Q: The target is a deaminase from Moraxella atlantae, with this sequence: MNFMQYAYEVSKQSTCLKRRVGCVVVKDNIVISIGFNHGYDEVCHCDMNNKNPHVLHAEEMALKDIDSADSIYVTYKPCDKCMLIIQSKGIKNVYYK

The starting minibinder is: QEELADDLYFKLLLLFSLYSHTIKDKKTRKEFKRALKRFKKRYRKIKRMSEKEKKELVEELARFLKRLRKKFKKAEKKAKKKKKKKK

This is the structural model for those sequences.
């Protein structure tokens, strides 16, 4: 199973009603962290307004305790905020569907 | 053997991410965290492992995953009991 397929398996853990997003973070050819969006609202991980902070994005969960990594695989395109977080960890390869 | 180790390692990461906080015993939680660290270190070298080493890793991952599932099943049972009482 490839890394994107693992990200899809992670997305199955999401309880989000609108969109289930899964994420895996890779360093040295192994998965070192995973994340999935969790929450109950209608907002996708990129559509949260500034006044609705109750959904944790898959990327945010996966990157919370990561200093650096090589690549990230996400089952849905990261928003601009998440892309900045990804870049801050020195991640050069971002794959999404 | 490599593909099987990949799947078992991933399942271990997933279970840990979902349920590690439900283990309230500090000693047990620390033990499992240490074991995960050791598996990550060994698994990083999987491309350089002999077939014998890969087989040993698979067996150890499977054994540890079984122990973890047992612990989390008990925690899940407690959570279901609480939900039934509140309904």
């Amino acid at each position: 199973m490839n890394f994107m397929q693992y990200a899809y398996e992670v997305s199955k853990q999401s309880t989000c009603l609108k969109r289930r997003v899964g994420c895996v973070v890779v360093k040295d050819n192994i998965v070192i962290s995973i994340g999935f969006n969790h929450g109950y609202d209608e907002v996708c991980h990129c559509d949260m307004n500034n006044k609705n902070p109750h959904v944790l994005h898959a990327e945010e969960m996966a990157l919370k305790d990561i200093d650096s990594a090589d690549s990230i695989y996400v089952t849905y395109k990261p928003c601009d905020k998440c892309m900045l977080i990804i870049q801050s960890k020195g991640i050069k390869n971002v794959y999404y569907k | 053997q490599e593909e099987l180790a990949d799947d078992l390692y991933f399942k271990l990461l997933l279970l840990f991410s979902l349920y590690s906080h439900t283990i309230k015993d500090k000693k047990t939680r620390k033990e499992f965290k240490r074991a995960l660290k050791r598996f990550k270190k060994r698994y990083r070298k999987i491309k350089r492992m002999s077939e014998k080493e890969k087989k040993e890793l698979v067996e150890e991952l499977a054994r540890f995953l079984k122990r973890l599932r047992k612990k989390f099943k008990k925690a899940e049972k407690k959570a279901k009991k609480k939900k039934k009482k509140k309904k």

A: All the structures and binding outcomes discussed here are computed predictions, not measurements.

Q: If the binder carried F10W and R44H, would its binding get stronger?

A: No, it is predicted to weaken sharply, and both substitutions are dropped. The binder's Phe10, in helix 1, lies against Tyr6, Glu9 and Val10 on a target helix. Its Arg44, in helix 2, forms a salt bridge with the target's Asp28 and touches Ile30. The mutant has no reliable placement. Tryptophan may be too bulky, or histidine too short and weakly charged to keep the bridge.

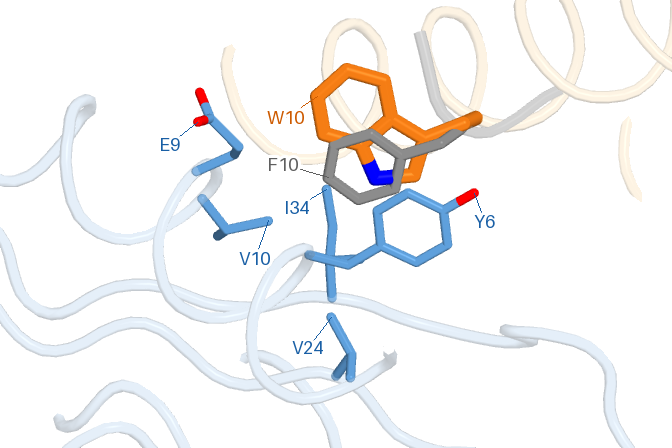
F10W near the target's Tyr6, Glu9, Val10 and Ile34, with the old side chain gray, the new one orange and target residues blue. Here and below, any dashes link polar atoms that lie close in one sampled model; some don't hold up in repeat predictions, and the text doesn't count them.

Q: Is the mutant with Y9F and K40L worse at binding than the starting design?

A: No, it is predicted to be better, and becomes the running best. The binder's Tyr9 and Lys40 made hydrogen bonds to the backbone of a target strand, at Val31 and Ile32 respectively. Now Phe9 only grazes Val31, while Leu40 rests against Ile32. The binder's Phe10 also gains the target's Ile34, and Leu13 gains Ile32 and Ile34. This greasy strand seems to suit nonpolar partners, though neither substitution can take sole credit.

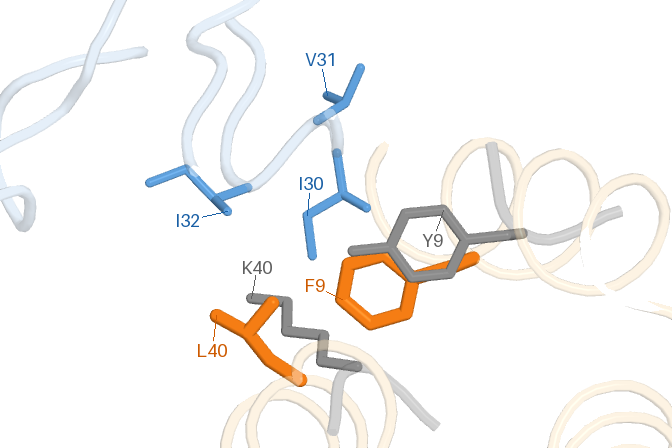
K40L and Y9F beside the target's Ile30, Val31 and Ile32.

Q: Are L14Y and L40F expected to enhance affinity or reduce it?

A: They are expected to reduce it greatly, so the running best stands. The binder's Leu14, in helix 1, fits against the target's Val10 and Ile34, and Leu40 meets Ile32. With rings at both positions, no dependable complex emerges. Either ring may be too large for the space a leucine fills.

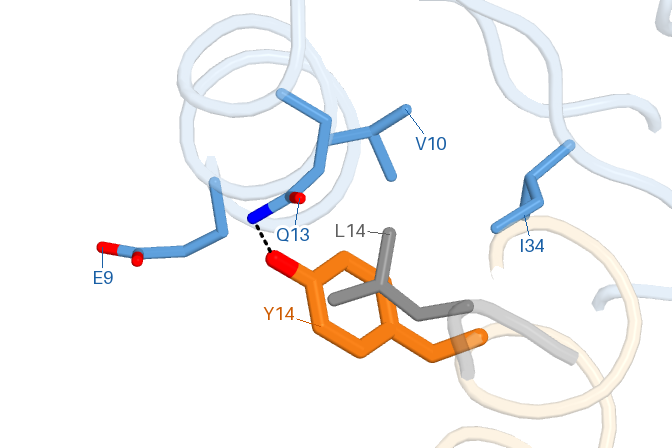
L14Y among the target's Glu9, Val10, Gln13 and Ile34.

Q: How do L18D and R44L alter the way the binder recognises the target?

A: Predicted recognition worsens severely, and neither is kept. The binder's Leu18 touches the target's Gln13. Arg44 lies along the target's Lys27 and Ile30 and pairs with Asp28. Leucine would remove the like-charge repulsion with Lys27, but also the salt bridge, while aspartate puts a charge where a nonpolar contact was. Either could explain why the mutant's position is uncertain.

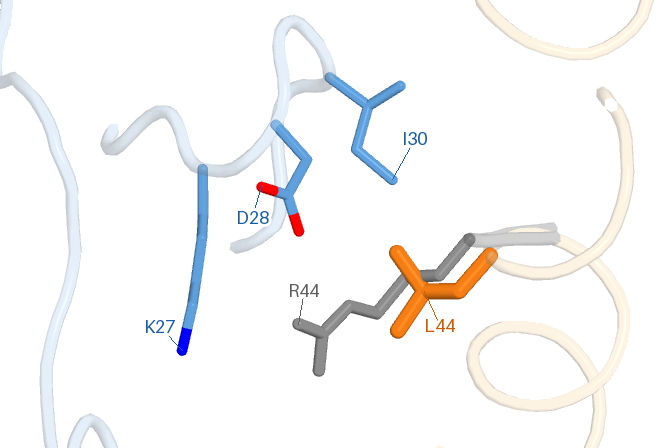
R44L overlaid on the earlier design's pose, near the target's Lys27, Asp28 and Ile30.

Q: Would the binder hold the target more tightly with L13D and K33E?

A: No, the predicted hold is far weaker, and both are discarded. The binder's Leu13 covers the target's Val31, Ile32 and Ile34, and Lys33 in helix 2 makes a salt bridge with the target's Asp65. The mutant finds no clear binding mode. Plausibly, aspartate is costly to bury against that strand, and glutamate turns an attraction into a repulsion.

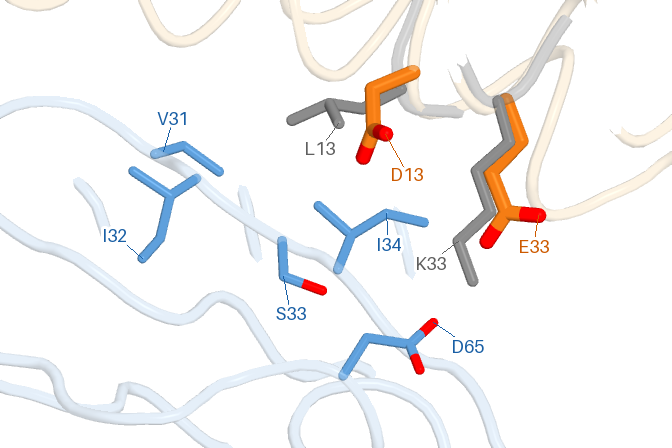
L13D and K33E overlaid on the earlier design's pose, with the target's Val31 to Ile34 and Asp65.

Q: Does the mutant with D7N and S17N bind worse than the running best?

A: Yes, far worse in the prediction, so nothing changes. In helix 1, the binder's Asp7 only brushes the target's Tyr6, while the small Ser17 sits against Ile34. The mutant cannot be placed with any certainty. Crowding by asparagine at 17 is a reasonable guess, but the lost charge at 7 could also matter.

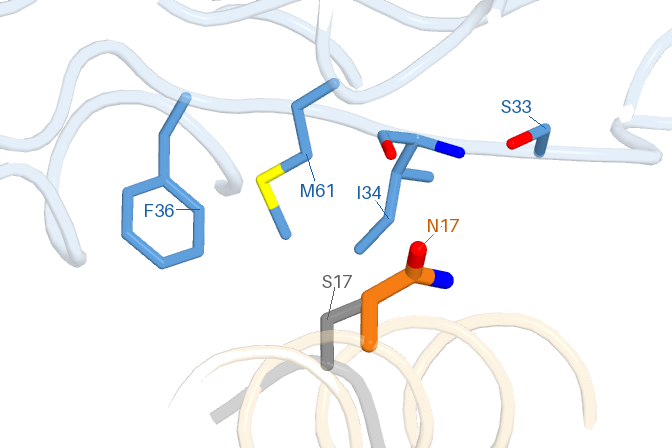
S17N beside the target's Ser33, Ile34, Phe36 and Met61.

Q: Should F10M with L40Y raise affinity or lower it?

A: The pair is expected to lower it steeply and is set aside. The binder's Phe10 spans the target's Tyr6, Glu9, Val10 and Ile34, and Leu40 adjoins Ile32. No trustworthy arrangement replaces those contacts. Methionine lacks the flat face of phenylalanine, and tyrosine again puts a ring at 40, so either may spoil the fit.

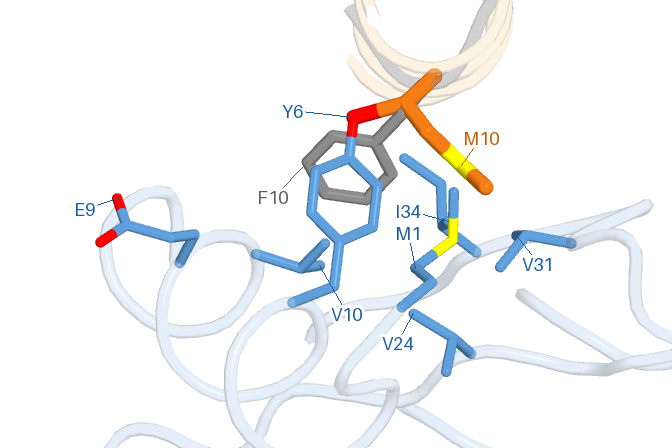
F10M among target residues including Tyr6, Glu9, Val10 and Ile34.

Q: What do D7E and L14F do to recognition of the target?

A: Modelled recognition becomes much worse, and the running best stays. The binder's Asp7 has only a glancing contact with the target's Tyr6, whereas Leu14 nestles against Val10 and Ile34. The mutant's docking is unresolved. Since glutamate preserves the charge at a marginal position, the ring at 14 is the likelier cause, though that is unproven.

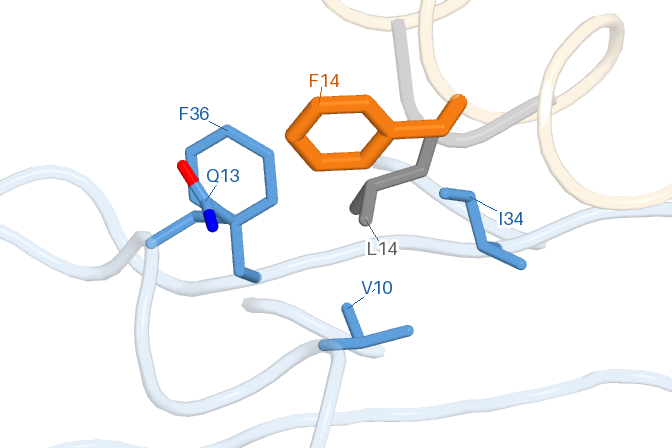
L14F near the target's Val10, Gln13, Ile34 and Phe36.

Q: If the binder carried L18M and H21F, would it bind more strongly?

A: No, predicted binding stays about the same, and neither is carried forward. The binder's Met18 touches the target's Gln13 just as leucine did. At 21, further along helix 1, phenylalanine keeps histidine's contacts with the target's His38 and Met61 and adds Phe36. However, the binder's Leu13 loses the target's Ile32, which may cancel the gain.

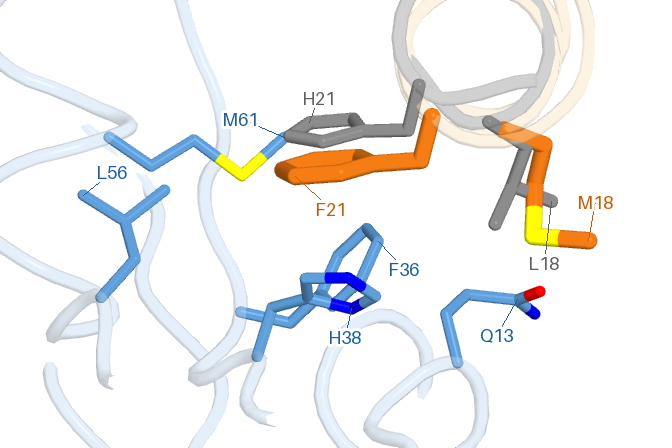
H21F and L18M with the target's Gln13, Phe36, His38 and Met61.

Q: Is the mutant with F10M and L14W a poorer binder than the running best?

A: Yes, it is predicted to be much poorer, and is not kept. The binder's Phe10 and Leu14 sit a helical turn apart and share the target's Val10 and Ile34. The mutant yields no credible complex. Losing a ring at 10 and adding a bulky one at 14 probably disrupts this shared patch, but the two effects cannot be separated.

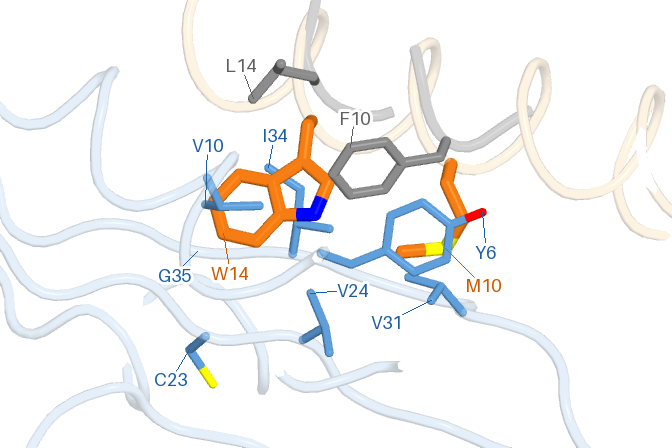
F10M and L14W overlaid on the earlier design's pose, near the target's Tyr6, Val10, Val31 and Ile34.

Q: Are F10L and L18K expected to be affinity-enhancing or affinity-reducing?

A: They are expected to be strongly reducing, so both are dropped, and the binding geometry is left undefined. Leucine is nonpolar but may be too small to stretch from the target's Tyr6 to Ile34 as the binder's Phe10 does. Lysine brings a charge to the spot where the binder's Leu18 meets the target's Gln13, which may also hurt.

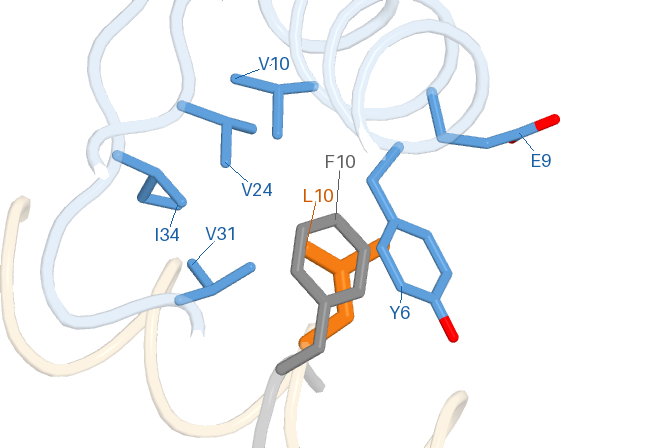
F10L facing the target's Tyr6, Glu9, Val10 and Ile34.

Q: How does recognition change with S17G and H21V?

A: It is predicted to improve, and this mutant is the new running best. The binder's Ser17 pressed against the target's Ile34, whereas Gly17 lightly skims Ile34, Phe36 and Met61. Val21 keeps the target's His38 and Met61 and adds Phe36, and the binder's Leu13 gains Ser33. Smaller residues may let helix 1 settle closer. Phenylalanine at 21 also reached Phe36 without an overall benefit, so that contact alone seems insufficient.

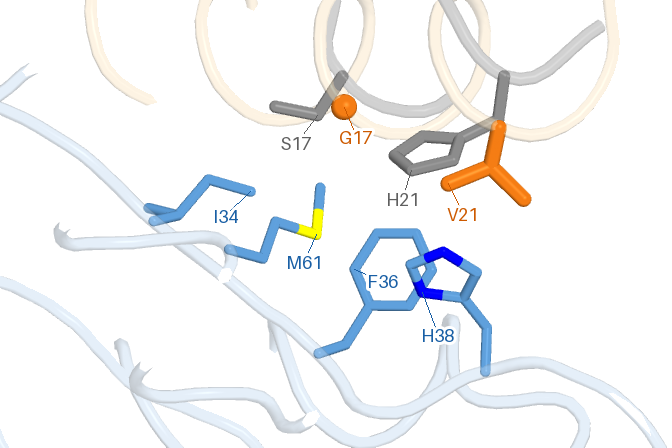
H21V and S17G beside the target's Ile34, Phe36, His38 and Met61.

Q: Would L14I and Y43V strengthen binding?

A: No, computed binding is about the same, so the running best is retained. The binder's Leu14 now touches the target's Val10, and isoleucine keeps that while adding Gln13. In helix 2, Val43 meets the target's Ile30 as tyrosine did. The binder's Phe10 also picks up the target's Val31. Apparently a leucine-sized side chain fits at 14, and the Ile30 contact needs no ring.

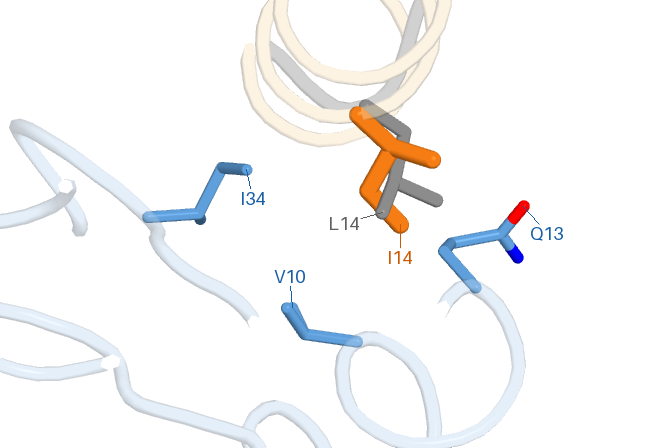
L14I near the target's Val10, Gln13 and Ile34.

Q: Is the mutant with D6Q and Y43V worse at binding than the running best?

A: No, the two are predicted to be comparable, and neither substitution is adopted. The binder's Asp6, in helix 1, has no lasting partner on the target, while Gln6 reaches Met1. Val43 again holds the target's Ile30, and the binder's Phe10 again gains Val31. These additional contacts seem to contribute little.

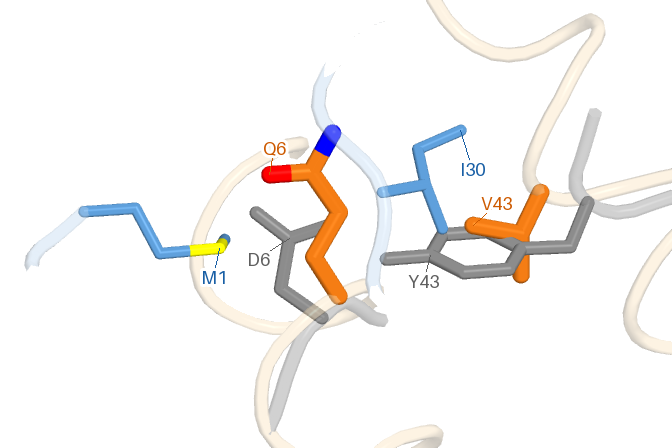
Y43V and D6Q with the target's Ile30 and Met1.

Q: Are L12S and A79R expected to help affinity or harm it?

A: They are expected to help, and the mutant becomes the running best. The binder's position 12, in helix 1, makes no consistent target contact as leucine or serine. Ala79 in helix 3 makes none either, but the long, positive Arg79 forms a salt bridge with Glu42 in a target loop. The target's Gln13 also shifts its main contact from the binder's Leu18 to Leu14. The bridge is the most visible explanation, although serine could contribute indirectly.

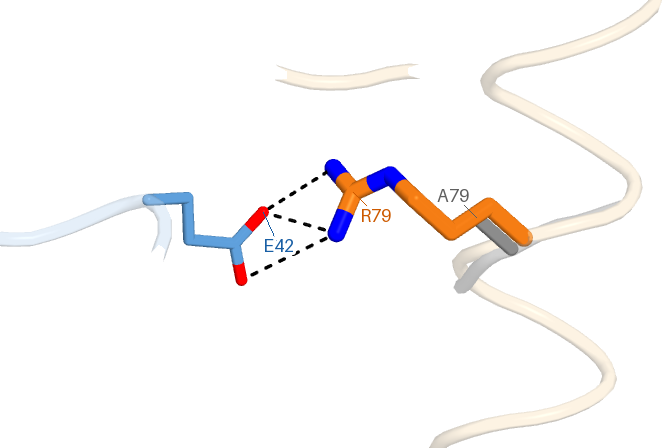
A79R beside the target's Glu42.

Q: How do F10Q and L18M affect recognition?

A: Predicted recognition worsens drastically, and both are rejected. The binder's Phe10 still spans the target's Tyr6, Glu9, Val10 and Ile34, while Leu18 now only grazes Gln13 and Phe36. The mutant has no well-defined placement. L18M was tolerated in an earlier mutant, so suspicion falls on polar glutamine replacing the ring in a largely nonpolar patch.

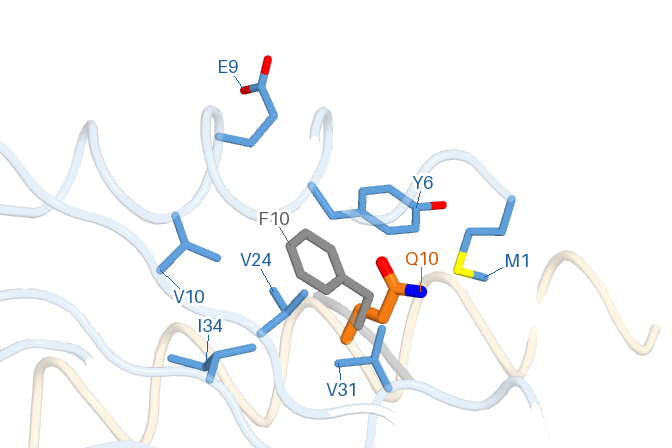
F10Q among target residues including Tyr6, Glu9, Val10 and Ile34.

Q: If the binder carried L14I and K30R, would its binding get stronger?

A: No, it is predicted to stay about the same, and the running best is unchanged. The binder's Ile14 meets the target's Val10 and Gln13 just as leucine does. Position 30 in the binder's helix 2 stays largely clear of the target as lysine or arginine. The binder's Lys33 nestles against the target's Asp65, with no evident benefit.

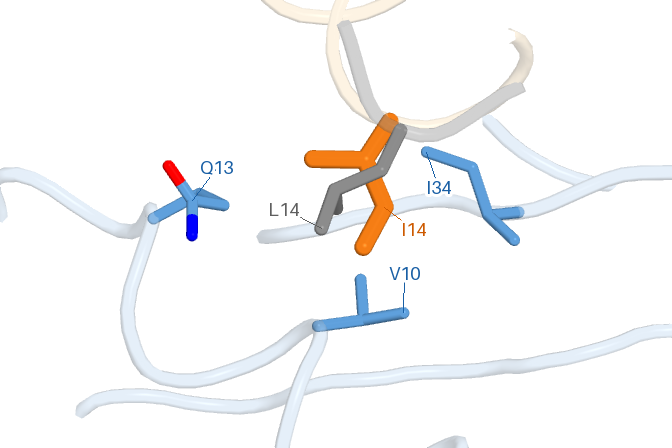
L14I against the target's Val10, Gln13 and Ile34.

Q: Which design is best overall?

A: The one carrying Y9F, L12S, S17G, H21V, K40L and A79R. It is predicted to bind far better than the start, with a confidently modelled interface. Its sequence is: QEELADDLFFKSLLLFGLYSVTIKDKKTRKEFKRALKRFLKRYRKIKRMSEKEKKELVEELARFLKRLRKKFKKAEKKRKKKKKKKK

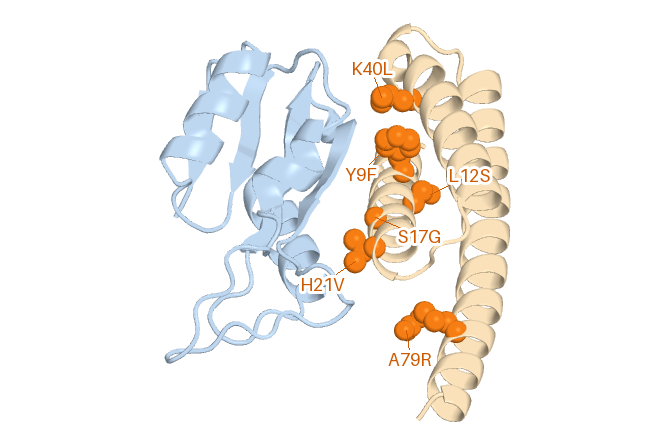
The whole final complex, with the target pale blue, the binder pale orange and side chains that differ from the start as orange spheres.

Q: What does this target want from a binder?

A: The predictions favor a closely fitted nonpolar face on helix 1. That means phenylalanine at 10 across the target's Tyr6, Glu9, Val10 and Ile34, leucine at 13 along Val31 to Ile34, and leucine or isoleucine at 14 against Val10 and Gln13. Glycine at 17 works well together with valine at 21, which meets the target's Phe36 and His38. On helix 2, they favor leucine at 40 against the target's Ile32, and tyrosine or valine at 43 against Ile30. Around this core, the binder's Lys33, Arg44 and Arg79 supply positive partners for the target's Asp65, Asp28 and Glu42, respectively.

Because substitutions came in pairs, individual blame is an inference. With that caveat, the predictions argue against replacing the binder's Phe10, putting rings at 14 or 40, placing asparagine at 17, introducing charge at 13 or 18, and giving up the positive charge at 33 or 44.